Editing a nanobody against a Bet v I/major latex protein

The target is a Bet v I/major latex protein domain-containing protein from the plant order Lamiales, and its sequence may cover just one domain. The binder is a nanobody, numbered sequentially along its chain rather than by an antibody convention.

Target: MGKLVSQISIRWEGEVFQLFLSPNHFSNICPDIIHSVDLVASQWGSVDSIILWNYNIEIIEAVNYENKSIRYKVIEGDVMQVYNEFKICVDVSAINEEENLVTWTNEYDKKSEAMPEPTLILEAGLAMTKQIENHPIIFPN

Starting nanobody: QVQLVESGGGLVQAGGSLRLSCAASGSSFRFFNMGWYRQAPGKQRELVAAIRFLGIINYADSVKGRFTLSRDNAKNTVYLQMNSLKPEDTAVYYCNVGGRRSYWGQGTQVTVSS

The predicted pose of the binder on its target:
């Protein structure tokens, strides 16, 4: 079992945690990283909803609204060719009204020692989070 | 706007080699799957080779051992080295980037004469 953690601080006037709960906007925010985000089952932001992110199907395994934390489990796609298990946690901590600290955690079990550490997956999360700063306020509908 | 430009097609005799290039502009695609498809007259477009986001490369059975896919991230370019070409490899070859939102090149003709 492996774990990678990284953090990024961003300035954005909207509700950062809400973007991660209802992530359908990310294909517009950062099309170079996320070309599509689609709801496959249930509803946005709910536990047990199933979301297609680019090439991988992920289920929301847990949401903690008080601590602003979401855990996704990858259940299908290219990630599952490298790992026996892969979980992604996103945590949002408000520094002030406009600044947020976003923590990305990858928890994984590699299929073999020869398989790579998931640094590119972690880097993608950090890069998409950074792009939030460069976009106008998005209002959920 | 994302643009994909294929090059390197042409006419070659059976047993020969060609190298196809696909240069992408307007965006970096290091987080995307990239690959090549081909379509012969009267047939459906089929996967030839793809390199996945995590570095996994898949080849169609008909080209394994003869074709090699590679990527140059600095040039935002993928290459398809095609060796031991056969007449049945004759097709228009298309560069593809993405998944559900796919980007396609214009295509480059490969013709293998017997």
């Amino acid at each position: 079992m492996g774990k990678l953690v990284s953090q990024i601080s961003i300035r954005w006037e909207g509700e950062v945690f809400q973007l991660f709960l209802s992530p359908n906007h990310f294909s517009n925010i950062c099309p170079d990283i996320i070309h599509s985000v689609d709801l496959v089952a249930s509803q946005w932001g709910s536990v047990d909803s199933i979301i297609l992110w680019n090439y991988n199907i992920e289920i929301i395994e847990a949401v903690n609204y008080e601590n602003k934390s979401i855990r996704y489990k990858v259940i299908e796609g290219d990630v599952m060719q490298v790992y026996n298990e892969f979980k992604i946690c996103v945590d949002v901590s408000a520094i002030n009204e406009e600044e947020n600290l976003v923590t990305w955690t990858n928890e994984y079990d590699k299929k073999s020692e020869a398989m790579p550490e998931p640094t590119l997956i972690l880097e993608a999360g950090l890069a998409m989070t950074k792009q939030i700063e460069n976009h106008p306020i998005i209002f959920p509908n | 706007q994302v643009q994909l430009v294929e090059s390197g097609g042409g006419l070659v005799q059976a047993g020969g080699s060609l190298r196809l290039s696909c240069a992408a502009s307007g965006s970096s695609f290091r987080f995307f799957n990239m690959g090549w498809y081909r379509q012969a007259p009267g047939k459906q477009r089929e996967l030839v080779a793809a390199i996945r986001f995590l570095g996994i490369i898949n080849y169609a059975d008909s080209v394994k051992g003869r074709f090699t896919l590679s990527r140059d991230n600095a040039k935002n370019t993928v290459y398809l080295q095609m060796n031991s070409l056969k007449p049945e490899d004759t097709a228009v070859y298309y560069c593809n980037v993405g998944g559900r939102r796919s980007y396609w090149g214009q295509g480059t003709q490969v013709t293998v004469s017997s």

The site on the target combines helical residues (S27, N28, D78, V79, Q81, V82, L120, I121, E123, A124 and A127) with loop residues (P31 to H35, and Y55). All structures and binding effects here come from computer prediction, not laboratory measurement. Every edit is in the nanobody, and each variant is compared with the baseline, the best design so far.

1. F32L and F53M are made together. In CDR1, F32 packs against target D32, I33 and H35, while F53 in CDR2 meets target L120 and I121. The pair is predicted to strengthen binding and becomes the baseline. L32 touches only target D32, M53 keeps both partners, and the binder's S27, F29 and F31 gain contacts, though its G98 loses a backbone hydrogen bond. Slimmer side chains may let CDR1 settle, but neither edit can be credited alone.

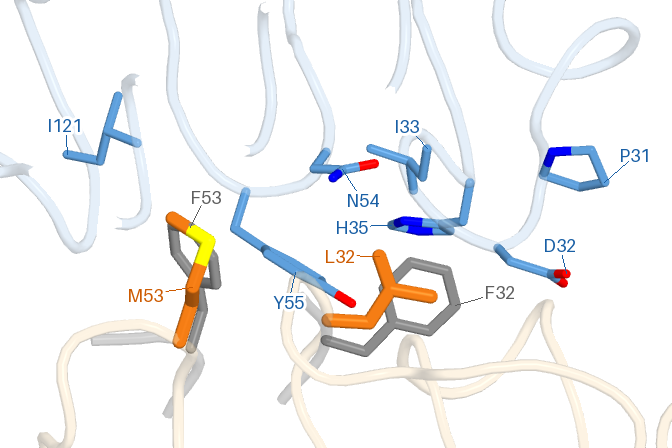
F32L and F53M near target D32, I33, H35 and I121, with old side chains gray, new ones orange and target residues blue. Throughout, dashed lines are the polar contacts of just the one model drawn; the text goes by what most predictions agree on, which may be fewer bonds.

2. F29D replaces a CDR1 ring that rests on target D32. The variant is inferior by the score. D29 finds no steady partner, the pose shifts, and the binder's S27 and N33 lose hydrogen bonds. Lost ring packing is a likely cause, perhaps compounded by repulsion between the aspartates.

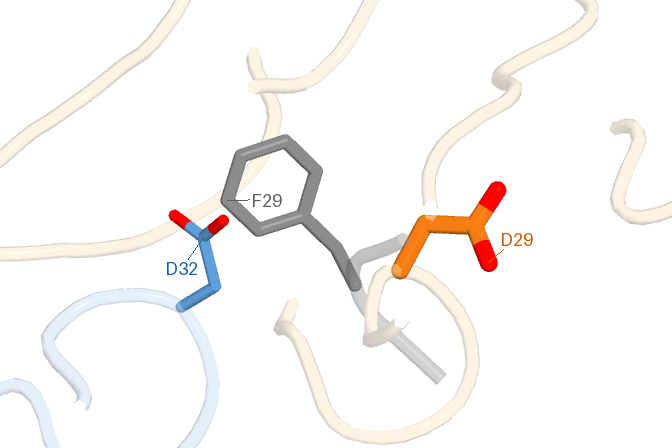
F29D beside target D32.

3. M53V shortens the side chain lying against target L120 and I121. Predicted binding is essentially unchanged, so methionine stays. V53 touches only L120, which the binder's F31 now also reaches, suggesting some latitude in hydrophobic size here.

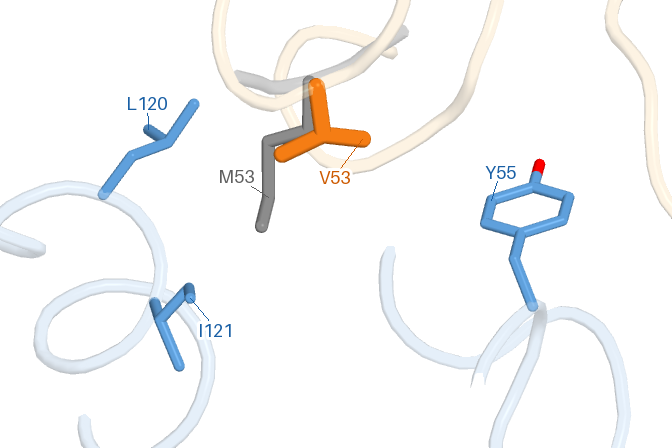
M53V with target Y55, L120 and I121.

4. L54G removes a CDR2 side chain nestled among target V79, V82 and I121. This is predicted to weaken binding sharply. No reliable pose emerges, probably because glycine cannot fill this hydrophobic patch.

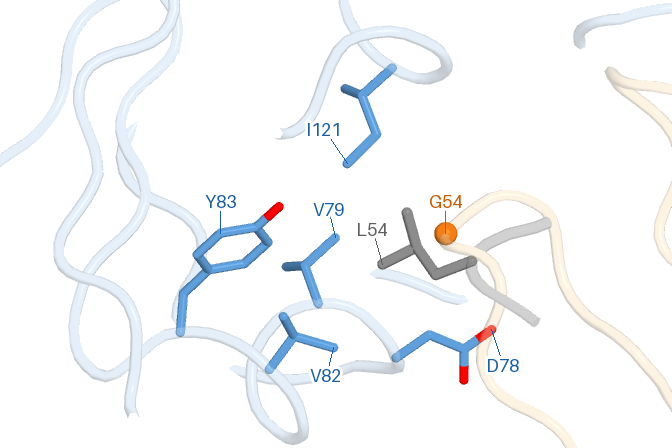
L54G with target V79, V82 and I121.

5. F29N swaps the ring on target D32 for a neutral amide. By the score, the variant is inferior. N29 makes no lasting contact, and the binder's I56 leaves target V82. Since asparagine and aspartate both fall short, the missing ring is a likelier explanation than charge alone.

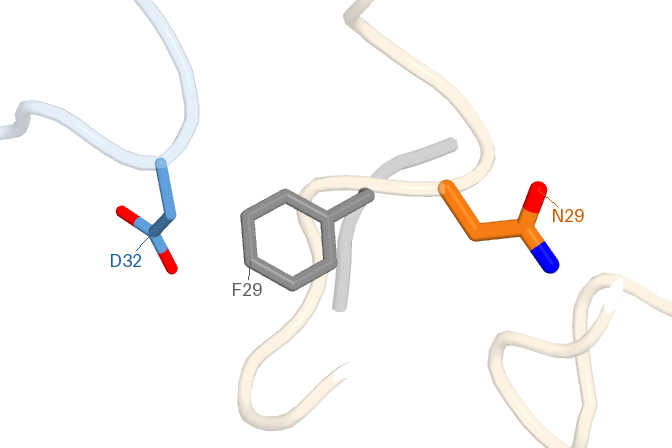
F29N beside target D32.

6. R52W replaces the CDR2 arginine that packs against target D78 and forms a salt bridge with it. The model predicts weaker binding. W52 still touches D78 but cannot pair with its charge, which probably accounts for the decline. The binder's L54 also loses target V79.

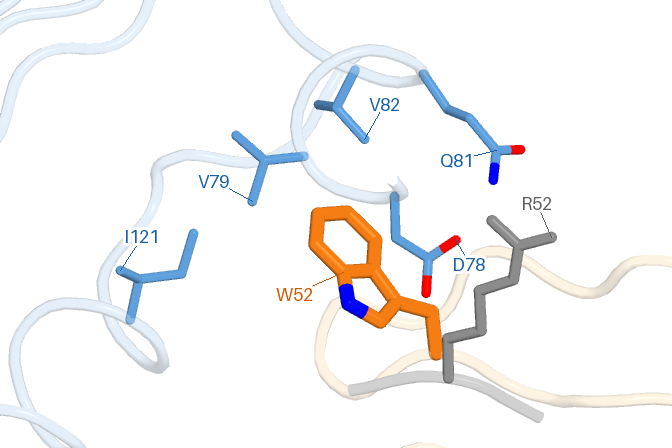
R52W with target D78, V79 and Q81.

7. L54W enlarges the residue contacting target V79, V82 and I121. The variant is far inferior by the score, and the model cannot place it confidently. Taken with the glycine result, this suggests the patch needs a close fit in size as well as hydrophobicity.

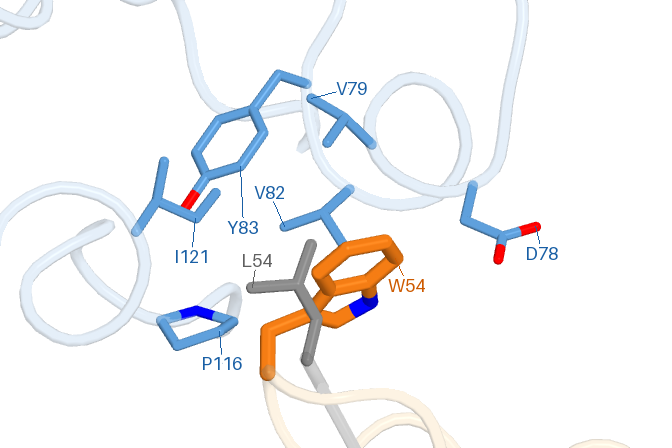
L54W with target V79, V82 and I121.

8. F29E and N33W alter two CDR1 residues: F29 lies on target D32, and N33 packs against target Y55 and makes a backbone hydrogen bond with it. Together they are predicted to weaken binding greatly, leaving no dependable pose. Losing F29 was already costly, and tryptophan may crowd Y55, but the effects cannot be separated.

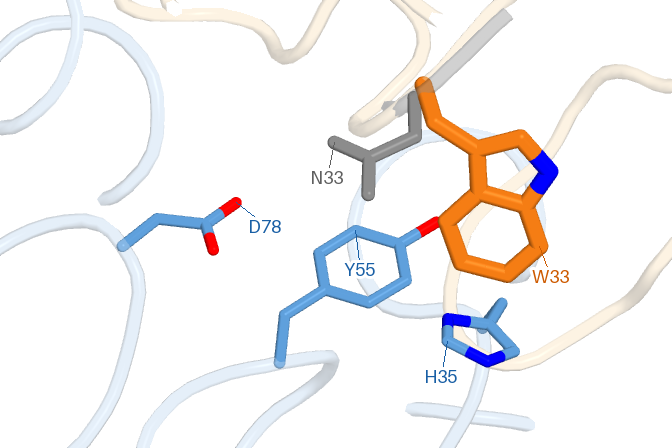
N33W near target H35, Y55 and D78, with the variant laid onto the earlier design's pose.

9. S28D changes a CDR1 serine that only grazes target D32. The variant is superior by the score and becomes the baseline. D28 remains just as peripheral. Elsewhere, the binder's R100 gains a hydrogen bond to target S27 and its I56 moves from target V82 to D78, while its F29 loses target D32 and its N33 loses the backbone bond. The benefit seems indirect, and these contacts do not clearly explain it.

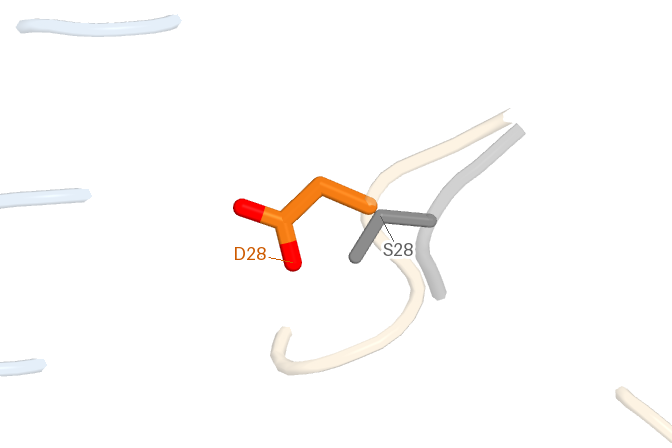
S28D, with no target residue close enough to draw.

10. G99L adds a side chain in CDR3, where glycine scarcely reaches target H35. The edit is predicted to strengthen binding and is carried forward. L99 packs against target I33, H35 and Y55. Covering this largely nonpolar surface apparently outweighs the loss of the hydrogen bond from binder S27 to target D32.

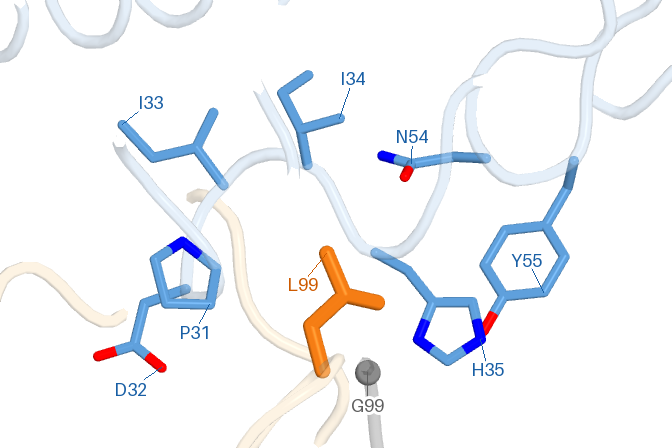
G99L with target I33, H35 and Y55.

11. L54V and R101N come as a pair. L54 now touches target D78, V79 and I121, while R101 in CDR3 packs on target P31 and forms a salt bridge with target D32. The score rates this variant far inferior. V54 trades V79 for V82, and N101 has no steady contact. The lost salt bridge and the shorter hydrophobic side chain could each contribute.

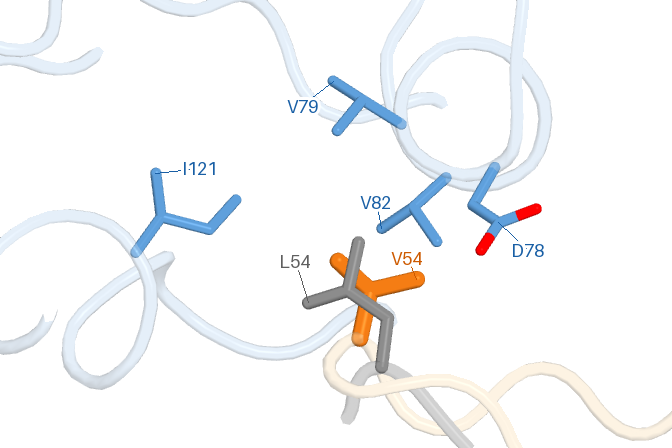
L54V with target D78, V79, V82 and I121.

12. R52H replaces the arginine that now lies against target Y55 while pairing with target D78. Predicted binding weakens substantially. H52 merely touches D78, the pose moves, and the binder's N33 loses its hydrogen bond to target Y55. Histidine is shorter and mostly neutral, so, like tryptophan, it probably cannot stand in for arginine's charge.

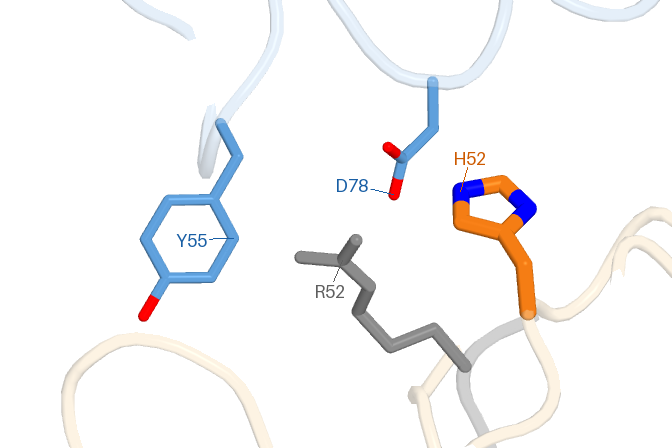
R52H with target Y55 and D78.

13. R100Q edits a CDR3 arginine that hydrogen-bonds to target S27 and N28, packs on target S27, P31 and H35, and bonds backbone to backbone with P31. The result is inferior by the score. Q100 holds none of these contacts steadily, suggesting that arginine's reach and multiple hydrogen bond donors matter here.

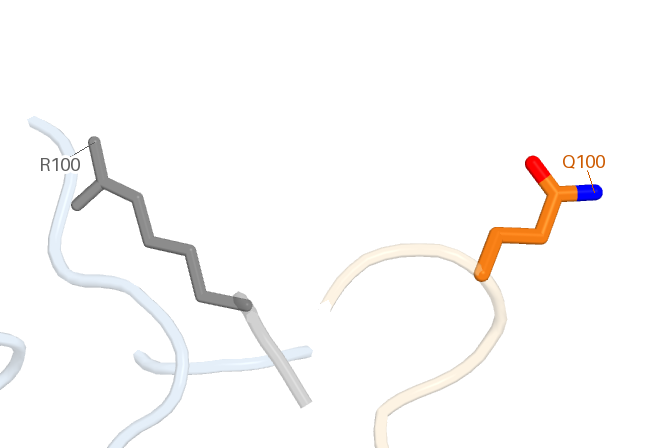
R100Q, with the old binder laid onto the new pose and no target residue close enough to draw.

14. F31V shrinks the CDR1 ring spanning target I33, E123, A124 and A127. The prediction is much weaker binding, with no confident placement of the nanobody. Valine is hydrophobic but probably too small to bridge the target's loop and helix.

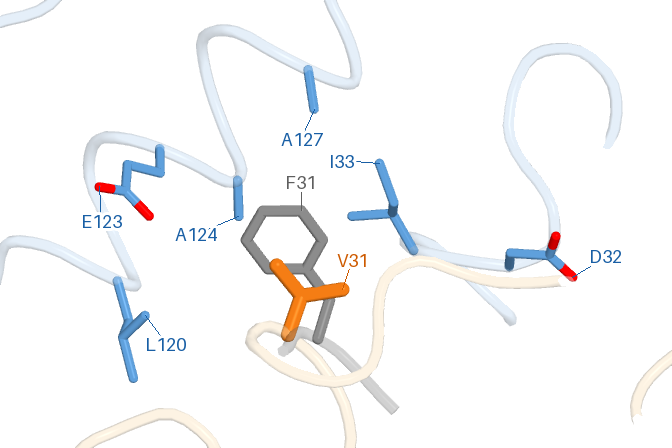
F31V with target I33, E123, A124 and A127.

15. N33G strips away the asparagine that hydrogen-bonds to target Y55. This is predicted to weaken binding. G33 has no stable partner, and the binder's R100 loses its backbone bond to target P31. The missing polar contact and a more flexible CDR1 are both plausible causes.

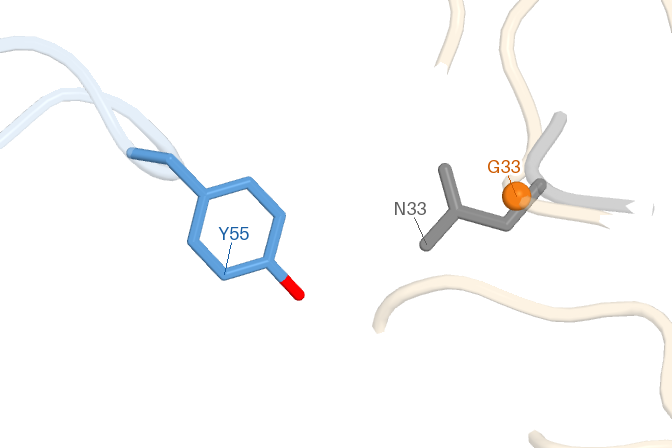
N33G beside target Y55.

16. M34A trims a residue at the end of CDR1 that has no steady target contact. The variant proves superior by the score and takes over as the baseline. A34 also stays clear of the target, but the binder's S27 regains its hydrogen bond to target D32, and its Y103 now packs on that aspartate. Position 34 usually faces the nanobody's core, so the edit may act by repositioning the loops.

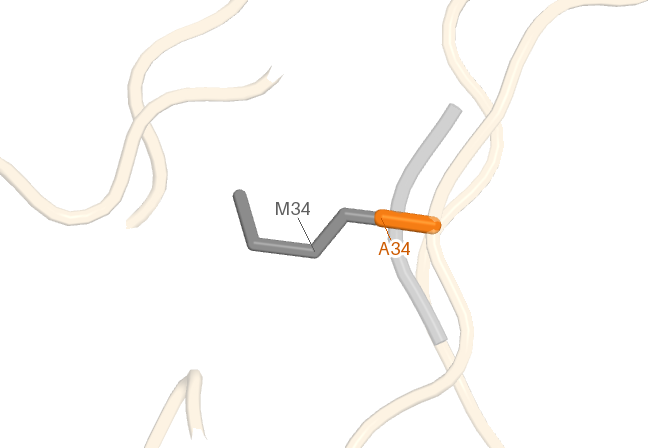
M34A, with no target residue close enough to draw.

17. L99N and Y103S change two CDR3 residues. L99 packs on target I33 and H35, and Y103 both touches and hydrogen-bonds to target D32. The combination is predicted to weaken binding considerably. N99 hydrogen-bonds to H35 but gives up I33, S103 loses steady contact, and the pose shifts. The new polar bonds apparently cannot make up for the lost packing, though each edit's share is unknown.

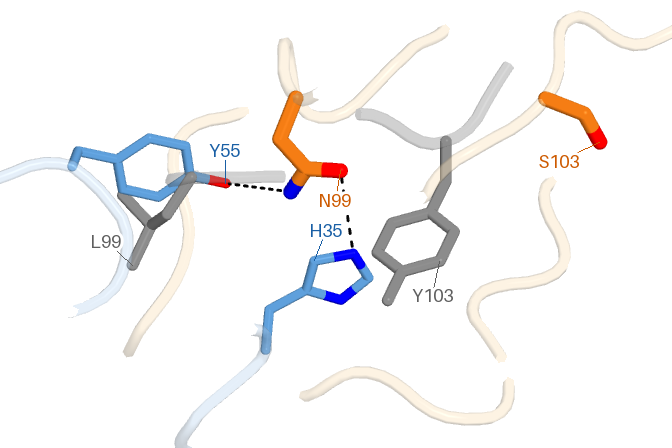
L99N and Y103S with target H35 and Y55, the old binder laid onto the new pose.

18. R52Y puts tyrosine in place of the arginine contacting target Y55 and D78. It is far inferior by the score and yields no trustworthy pose. As with tryptophan and histidine, the likely problem is that a ring cannot supply the salt bridge to target D78.

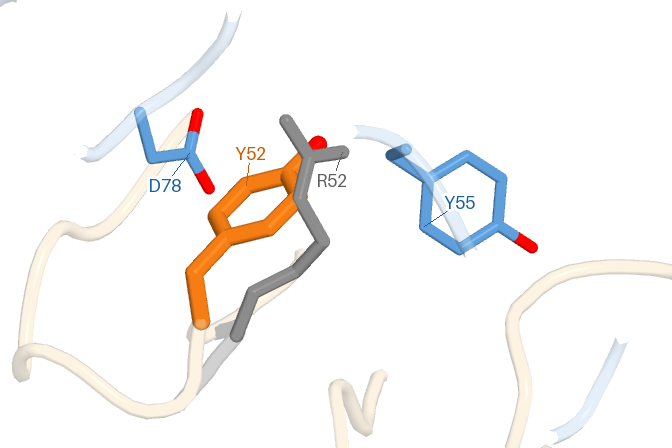
R52Y with target Y55 and D78.

The best design overall is variant 16, carrying S28D, F32L, M34A, F53M and G99L. It is far superior to the start by the score, and its interface is predicted with confidence.

Final nanobody: QVQLVESGGGLVQAGGSLRLSCAASGSDFRFLNAGWYRQAPGKQRELVAAIRMLGIINYADSVKGRFTLSRDNAKNTVYLQMNSLKPEDTAVYYCNVGLRRSYWGQGTQVTVSS

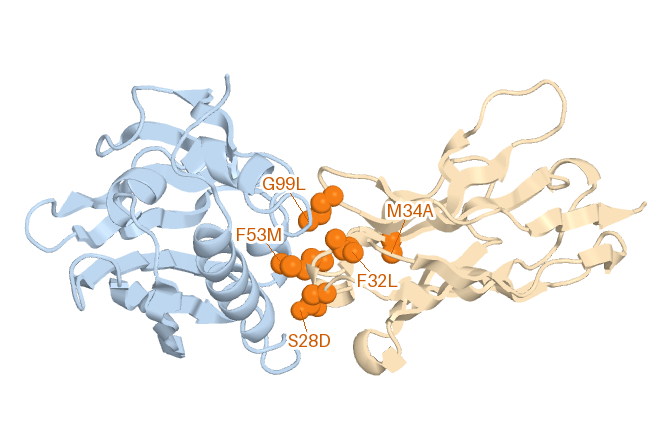
The final complex, with the target pale blue, the binder pale orange and the side chains that differ from the start as orange spheres.

For this target, the predictions favor well-fitted hydrophobic side chains supported by specific polar contacts. The binder needs the bulk of F31 between target I33 and the helix bearing A124, a leucine-sized residue at 54 against target V79 and I121, and L99 over target I33 and H35. Position 53 accepts methionine or valine beside target L120.

Among the binder's polar residues, the predictions favor R52 paired with target D78, R100 reaching target S27, N28 and P31, and N33 bonded to target Y55. Binder R101 and Y103 engage target D32, although each was changed only alongside another edit, and the salt bridge from binder R30 to target E123 is untested. Binder D28 and A34 appear to help indirectly. The changes to avoid are rings at 52, glycine or tryptophan at 54, small polar residues at 29, and shorter side chains at 31, 33 or 100.